Student: The target is a polymerase beta nucleotidyltransferase domain-containing protein from the Parcubacteria group: MSKDKVKKIVCSYAAELKKSNFPFASIFWFGSTAKGLANKFSDIDVAIFSDKLRRFENSSALWMAGSNVDGRIEPHGFTVADFNDKNNPMVNEIKKTGIRIV

The starting binder is this nanobody: QVKLEESGGGLVQAGGSLRLSCAASGSTSSIYKMGWFRQAPGKEREFVADIVLRSGRTYYADSVKGRFTIYRDNYKNTVYLQMNSLKPEDTAVYYCNAFDVDEVKKYWGQGTQVTVSS

Predicted structure:
Amino acid sequence: MSKDKVKKIVCSYAAELKKSNFPFASIFWFGSTAKGLANKFSDIDVAIFSDKLRRFENSSALWMAGSNVDGRIEPHGFTVADFNDKNNPMVNEIKKTGIRIV
Amino acid sequence: QVKLEESGGGLVQAGGSLRLSCAASGSTSSIYKMGWFRQAPGKEREFVADIVLRSGRTYYADSVKGRFTIYRDNYKNTVYLQMNSLKPEDTAVYYCNAFDVDEVKKYWGQGTQVTVSS
């Protein structure tokens, strides 16, 4: 599975969230597929930064959008404030190796 | 082609338990993950839980965390949803889902009704 194919899938995911009127500040593609180290069974890790995710019931929309695009999408929801959390290893990985899609 | 057959739905009182089963048959070697969605009357279908078959990683909707457990049979292409502490809000048709990476498609079962009375 090429990096170009995965990037297209992640862009489609961002479009799906916009179509469903889910507000977000940014979306990052990260993990093994963003590094080009993936096969067809690899997770497609996507980080969504949105203050709508402060409400616990809103994470279902992220998984619904993923299922409509590609079942390998693993969405990871964060608030906008979480971007500055230096003690979160996943946020550190996103900042270090992630690719901003929007 | 993948076929999914759900079972285990029924009527249960609030606080009770049910176990749903989903058996996958056909060309199952390229299934990446299986899971459960539900749809209550007049509402949109919503995600409940899934499991990535190769890693065993699970994810749960916030509304079911701590009450529902998804797991697979190590020797069969079957996933289970153990539903404990059921609430009337859990009343819905529950649909099994599988994602196939070779076809890049999701497959759905026909659904099984879960009804939780107070």

Where do they meet?

Tutor: All structures and binding effects here are computed, not measured. Numbering is sequential along each chain, without an antibody scheme. The binder's CDR loops meet target K40, F41, D43 and the stretch from S67 to E74, while its framework and Y59 cover the target's helical F56, W63 and M64. Each step mutates the template, the best design so far.

Student: What do R54S and D102S do?

Tutor: They are predicted to diminish binding sharply. Binder R54 lay against target F41, and D102 paired with target K40. The variant cannot be placed reliably, and neither mutation can be blamed alone.

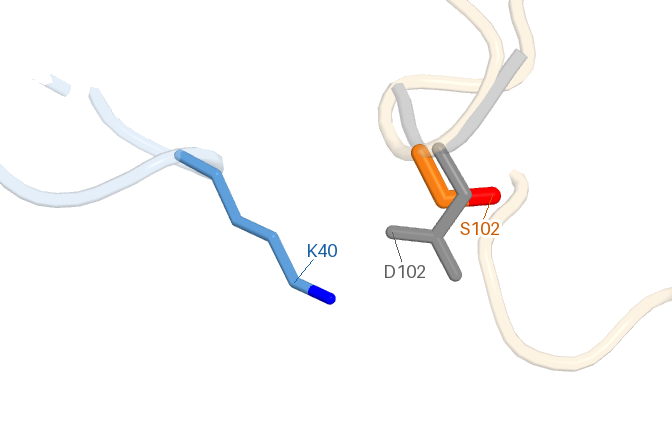
D102S near target K40, overlaid on the earlier pose, with the old side chain gray, the new orange and the target blue. Each close-up shows one of several predicted models, with close polar atoms joined by dashes; a bond that most other predictions lack is treated as absent in the text.

Student: And K33T with V52R?

Tutor: The pair is predicted to boost binding and enters the template. In CDR1, T33 gives up lysine's hydrogen bond to the target's G71 backbone. In CDR2, where valine had no lasting contact, R52 forms a salt bridge with target D43 and hydrogen bonds to the G71 and I73 backbone. Arginine may be taking over lysine's job, though the mutations are not separated here.

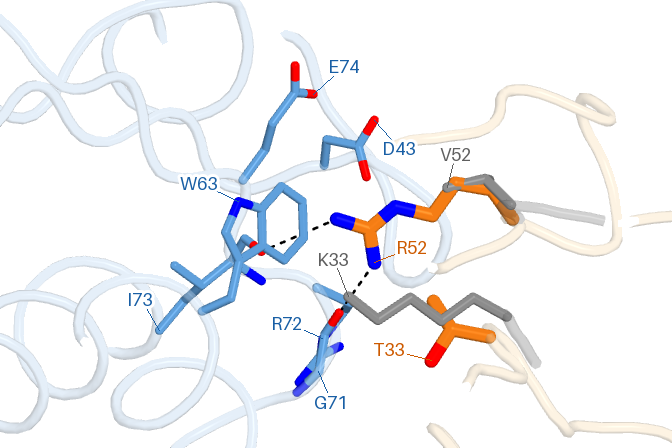
V52R and K33T near target D43, G71 and I73.

Student: What about D102S with K106R, in CDR3?

Tutor: That scores far below the template. S102 loses the salt bridge to target K40, while R106 trades a hydrogen bond with target N68 for contacts with S67. Either could be responsible.

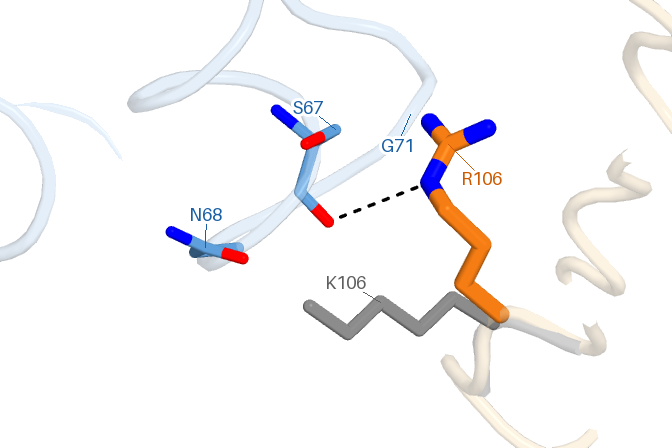
K106R beside target S67 and N68.

Student: How does T33Y fare?

Tutor: It is predicted to be strongly deleterious. Tyrosine presses on target G71, which threonine only grazed, but contacts with target F41, S60 and W63 are lost elsewhere. The bulky ring may shift the binder.

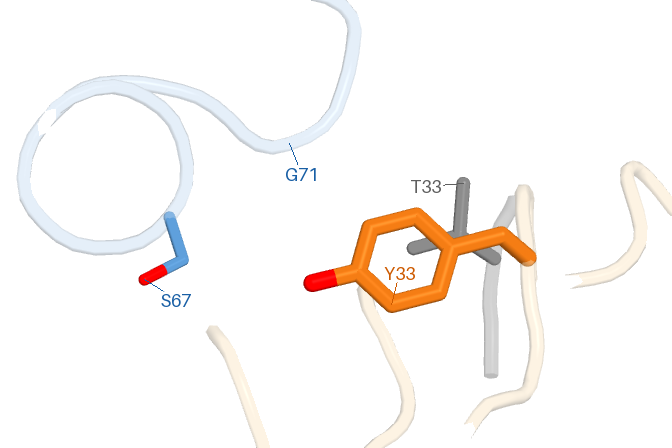
T33Y near target S67 and G71.

Student: And R52H?

Tutor: Histidine is predicted to diminish binding greatly. It hydrogen-bonds to target D43, but the salt bridge and backbone bonds disappear. Shorter and mostly uncharged, it probably cannot span these partners as arginine does.

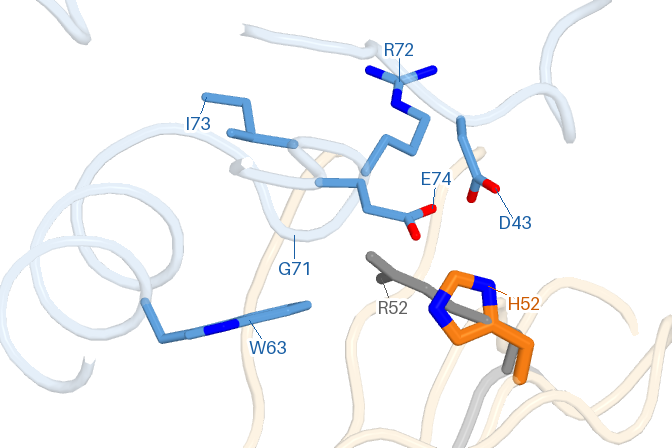
R52H near target D43, G71 and I73.

Student: What happens with F99L, in CDR3?

Tutor: It scores far below the template. Phenylalanine rested on target D70 and G71; with leucine, no dependable arrangement emerges. A flat ring may suit this loop better than a branched chain, since glycine leaves the backbone exposed.

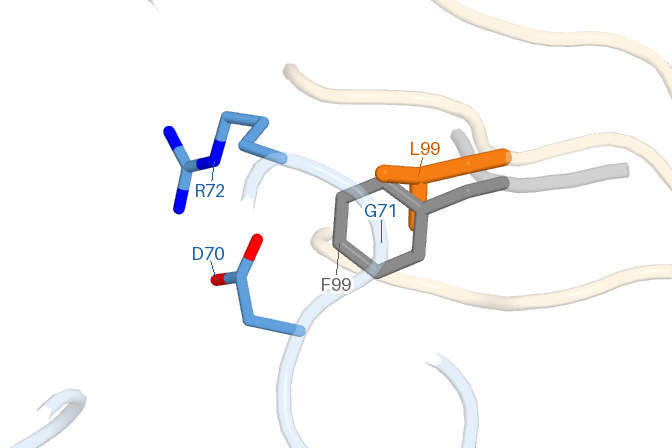
F99L beside target D70, G71 and R72.

Student: And F99Y?

Tutor: The mutation is predicted to be deleterious, though less so than leucine. Tyrosine keeps the packing and adds a hydrogen bond to target D70, so the contacts do not explain the decline.

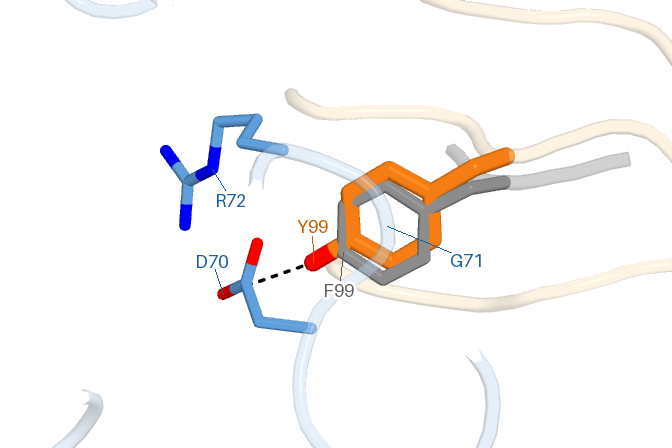
F99Y beside target D70, G71 and R72.

Student: What of D50L with Y59S, in CDR2?

Tutor: Together they are predicted to be neutral, so the template stays. Both positions still touch target W63. Serine loses tyrosine's contacts with target E74, while binder R52 gains a salt bridge to that glutamate and drops its backbone bonds. Gains and losses may cancel.

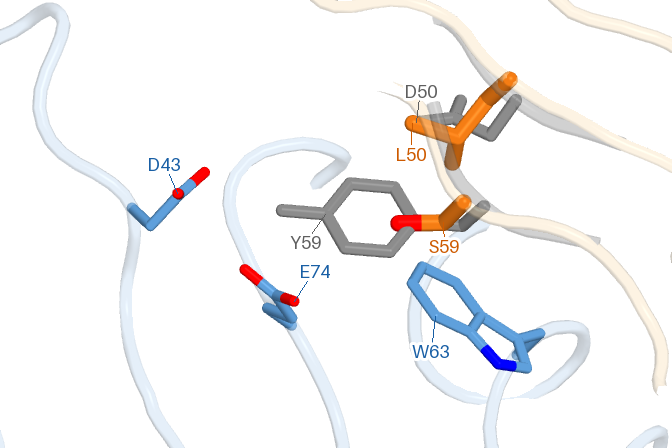
Y59S and D50L near target W63 and E74.

Student: What does Y32A do, in CDR1?

Tutor: It is predicted to be beneficial and is carried forward. Alanine gives up tyrosine's hydrogen bonds to target F41 and D43, and most of its packing. However, binder R52 now lies against target D43 and also bonds to the target's R72 backbone, while binder V101 regains target K40. Removing the ring may let these residues settle closer.

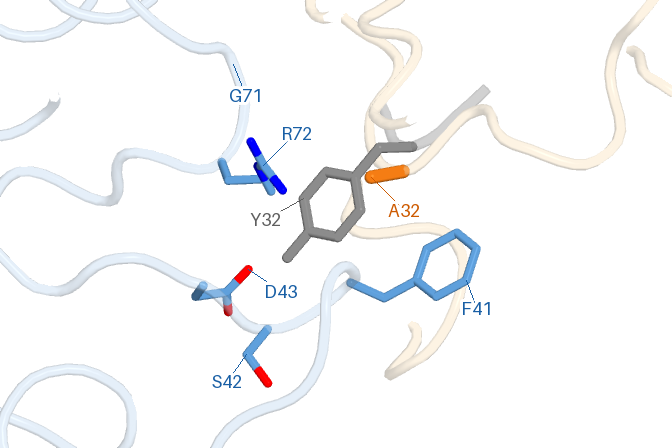
Y32A near target F41, D43 and R72.

Student: And F99D?

Tutor: Aspartate is predicted to diminish binding severely. Although it bonds to the target's G71 backbone, it packs less widely than the ring and brings a negative charge near target D70, which probably repels it.

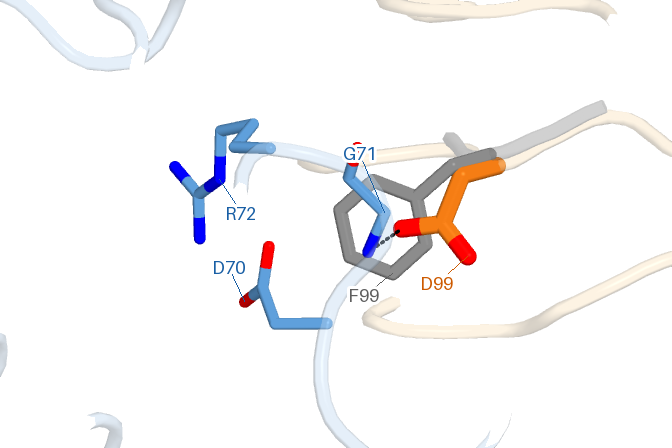
F99D beside target D70, G71 and R72.

Student: How about S29I, in CDR1?

Tutor: It scores level with the template and is not kept. Like serine, isoleucine only brushes target F41, apparently leaving little surface to bury.

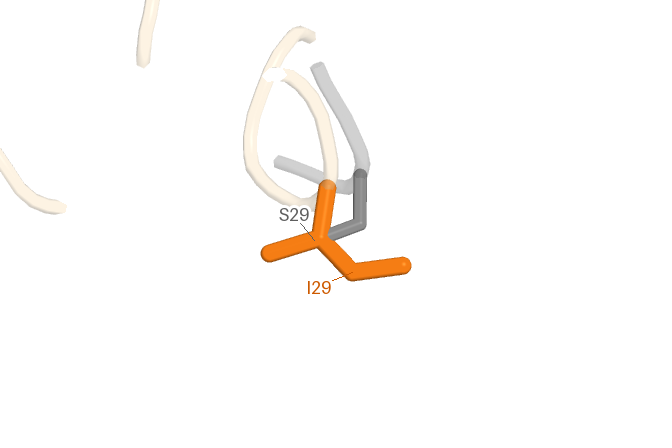
S29I, with no target residue close enough to draw.

Student: And K106T?

Tutor: This scores above the template and replaces it. Threonine keeps lysine's packing against target S67 and adds a hydrogen bond to its backbone, while binder N97 gains a bond to the same serine. A short polar side chain seems to fit well against this helix.

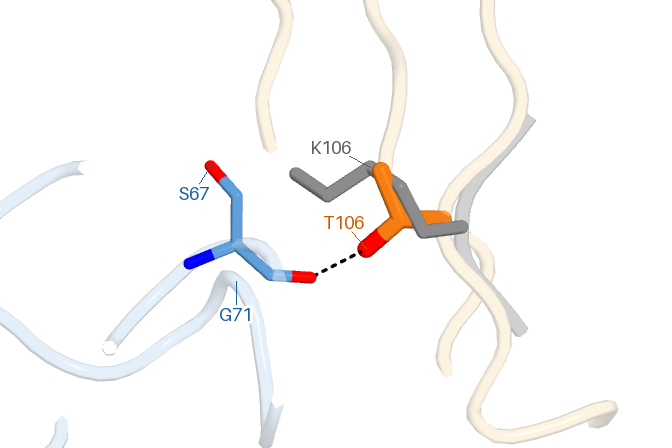
K106T near target S67 and G71.

Student: What does F99Y do on this template?

Tutor: Here it is predicted to be neutral, and phenylalanine stays. Both rings cover target D70, G71 and R72, and the hydroxyl again bonds to D70 without benefit. That bond may not outweigh the cost of shedding water.

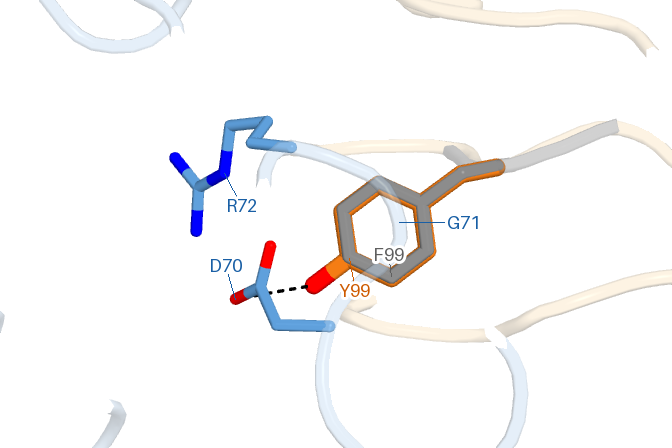
F99Y with target D70, G71 and R72.

Student: And S29D?

Tutor: Predicted binding is essentially unchanged, and the template stands. Aspartate also only skims target F41, suggesting a tolerant position at the rim.

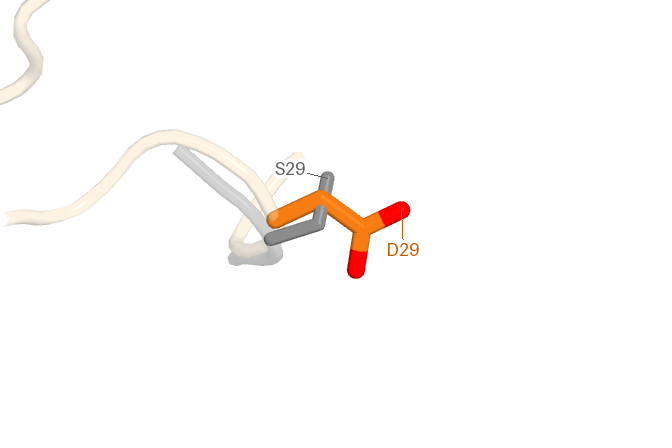
S29D, with no target residue near enough to show.

Student: What about D102G?

Tutor: It is predicted to be neutral and is not adopted. Glycine loses the salt bridge to target K40, so that pairing looks dispensable here. This casts suspicion on R54S and K106R in the earlier pairs, although those used serine at 102 and different templates.

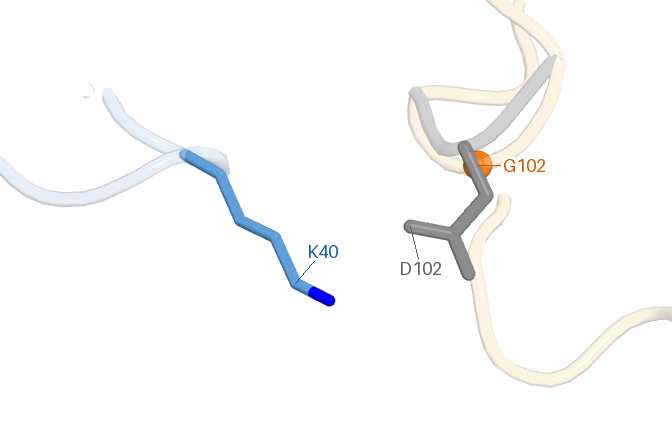
D102G near target K40.

Student: And T33K with R52V?

Tutor: Restoring these starting residues scores below the template. K33 bonds to the target's G71 and I73 backbone and pairs with E74, but valine hardly reaches target D43, and binder R57 loses its own bridge to E74. Lysine at 33 appears to be an incomplete substitute for arginine at 52.

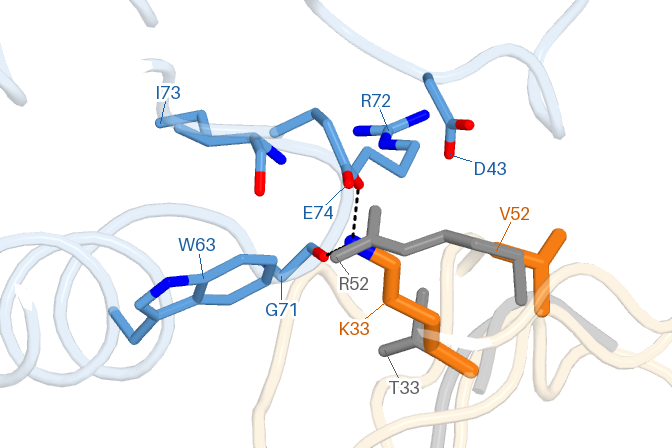
R52V and T33K near target D43, G71, I73 and E74.

Student: How does N97K fare, in CDR3?

Tutor: It scores about even with the template, so asparagine remains. Lysine loses the hydrogen bond to target S67, while binder T33 gains one to the target's G71 backbone, perhaps compensating.

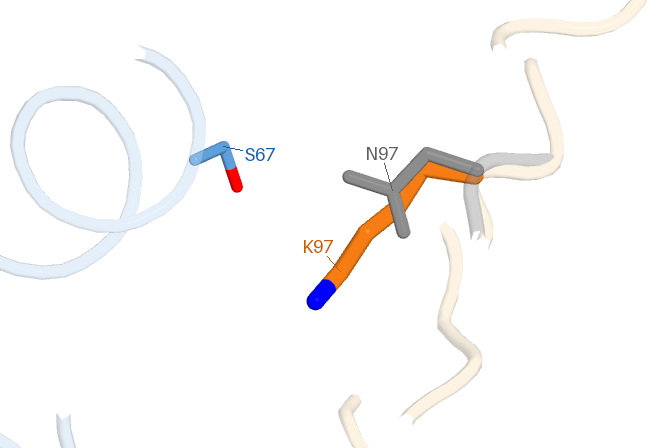
N97K beside target S67.

Student: Which design is best overall?

Tutor: The one carrying Y32A, K33T, V52R and K106T. It scores far above the start, and its interface is predicted with confidence: QVKLEESGGGLVQAGGSLRLSCAASGSTSSIATMGWFRQAPGKEREFVADIRLRSGRTYYADSVKGRFTIYRDNYKNTVYLQMNSLKPEDTAVYYCNAFDVDEVKTYWGQGTQVTVSS

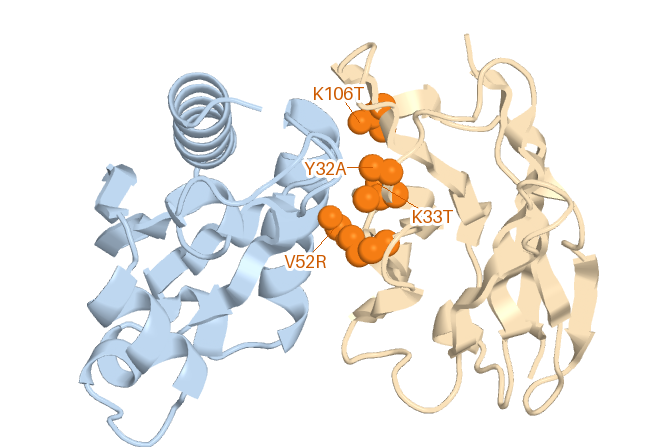
The final complex, with the target pale blue, the binder pale orange and the mutated side chains as orange spheres.

Student: What does this target want from a binder?

Tutor: The predictions favor arginine at binder position 52, reaching both target D43 and the backbone from G71 to I73, with small residues at 32 and 33. They favor an aromatic ring at 99, preferably phenylalanine, over target D70 to R72, and threonine at 106 against target S67.

Around these, binder F37, R45, F47, D50 and Y59 cover the target helix bearing W63 and M64, R54 rests on target F41, and R57 pairs with target D43 and E74, though no step isolates their contributions. Binder positions 29, 97 and 102 tolerate the single mutations tried.

The predictions argue against a bulky ring at 33, histidine at 52, and leucine or a negative charge at 99. They also disfavor D102S combined with either R54S or K106R.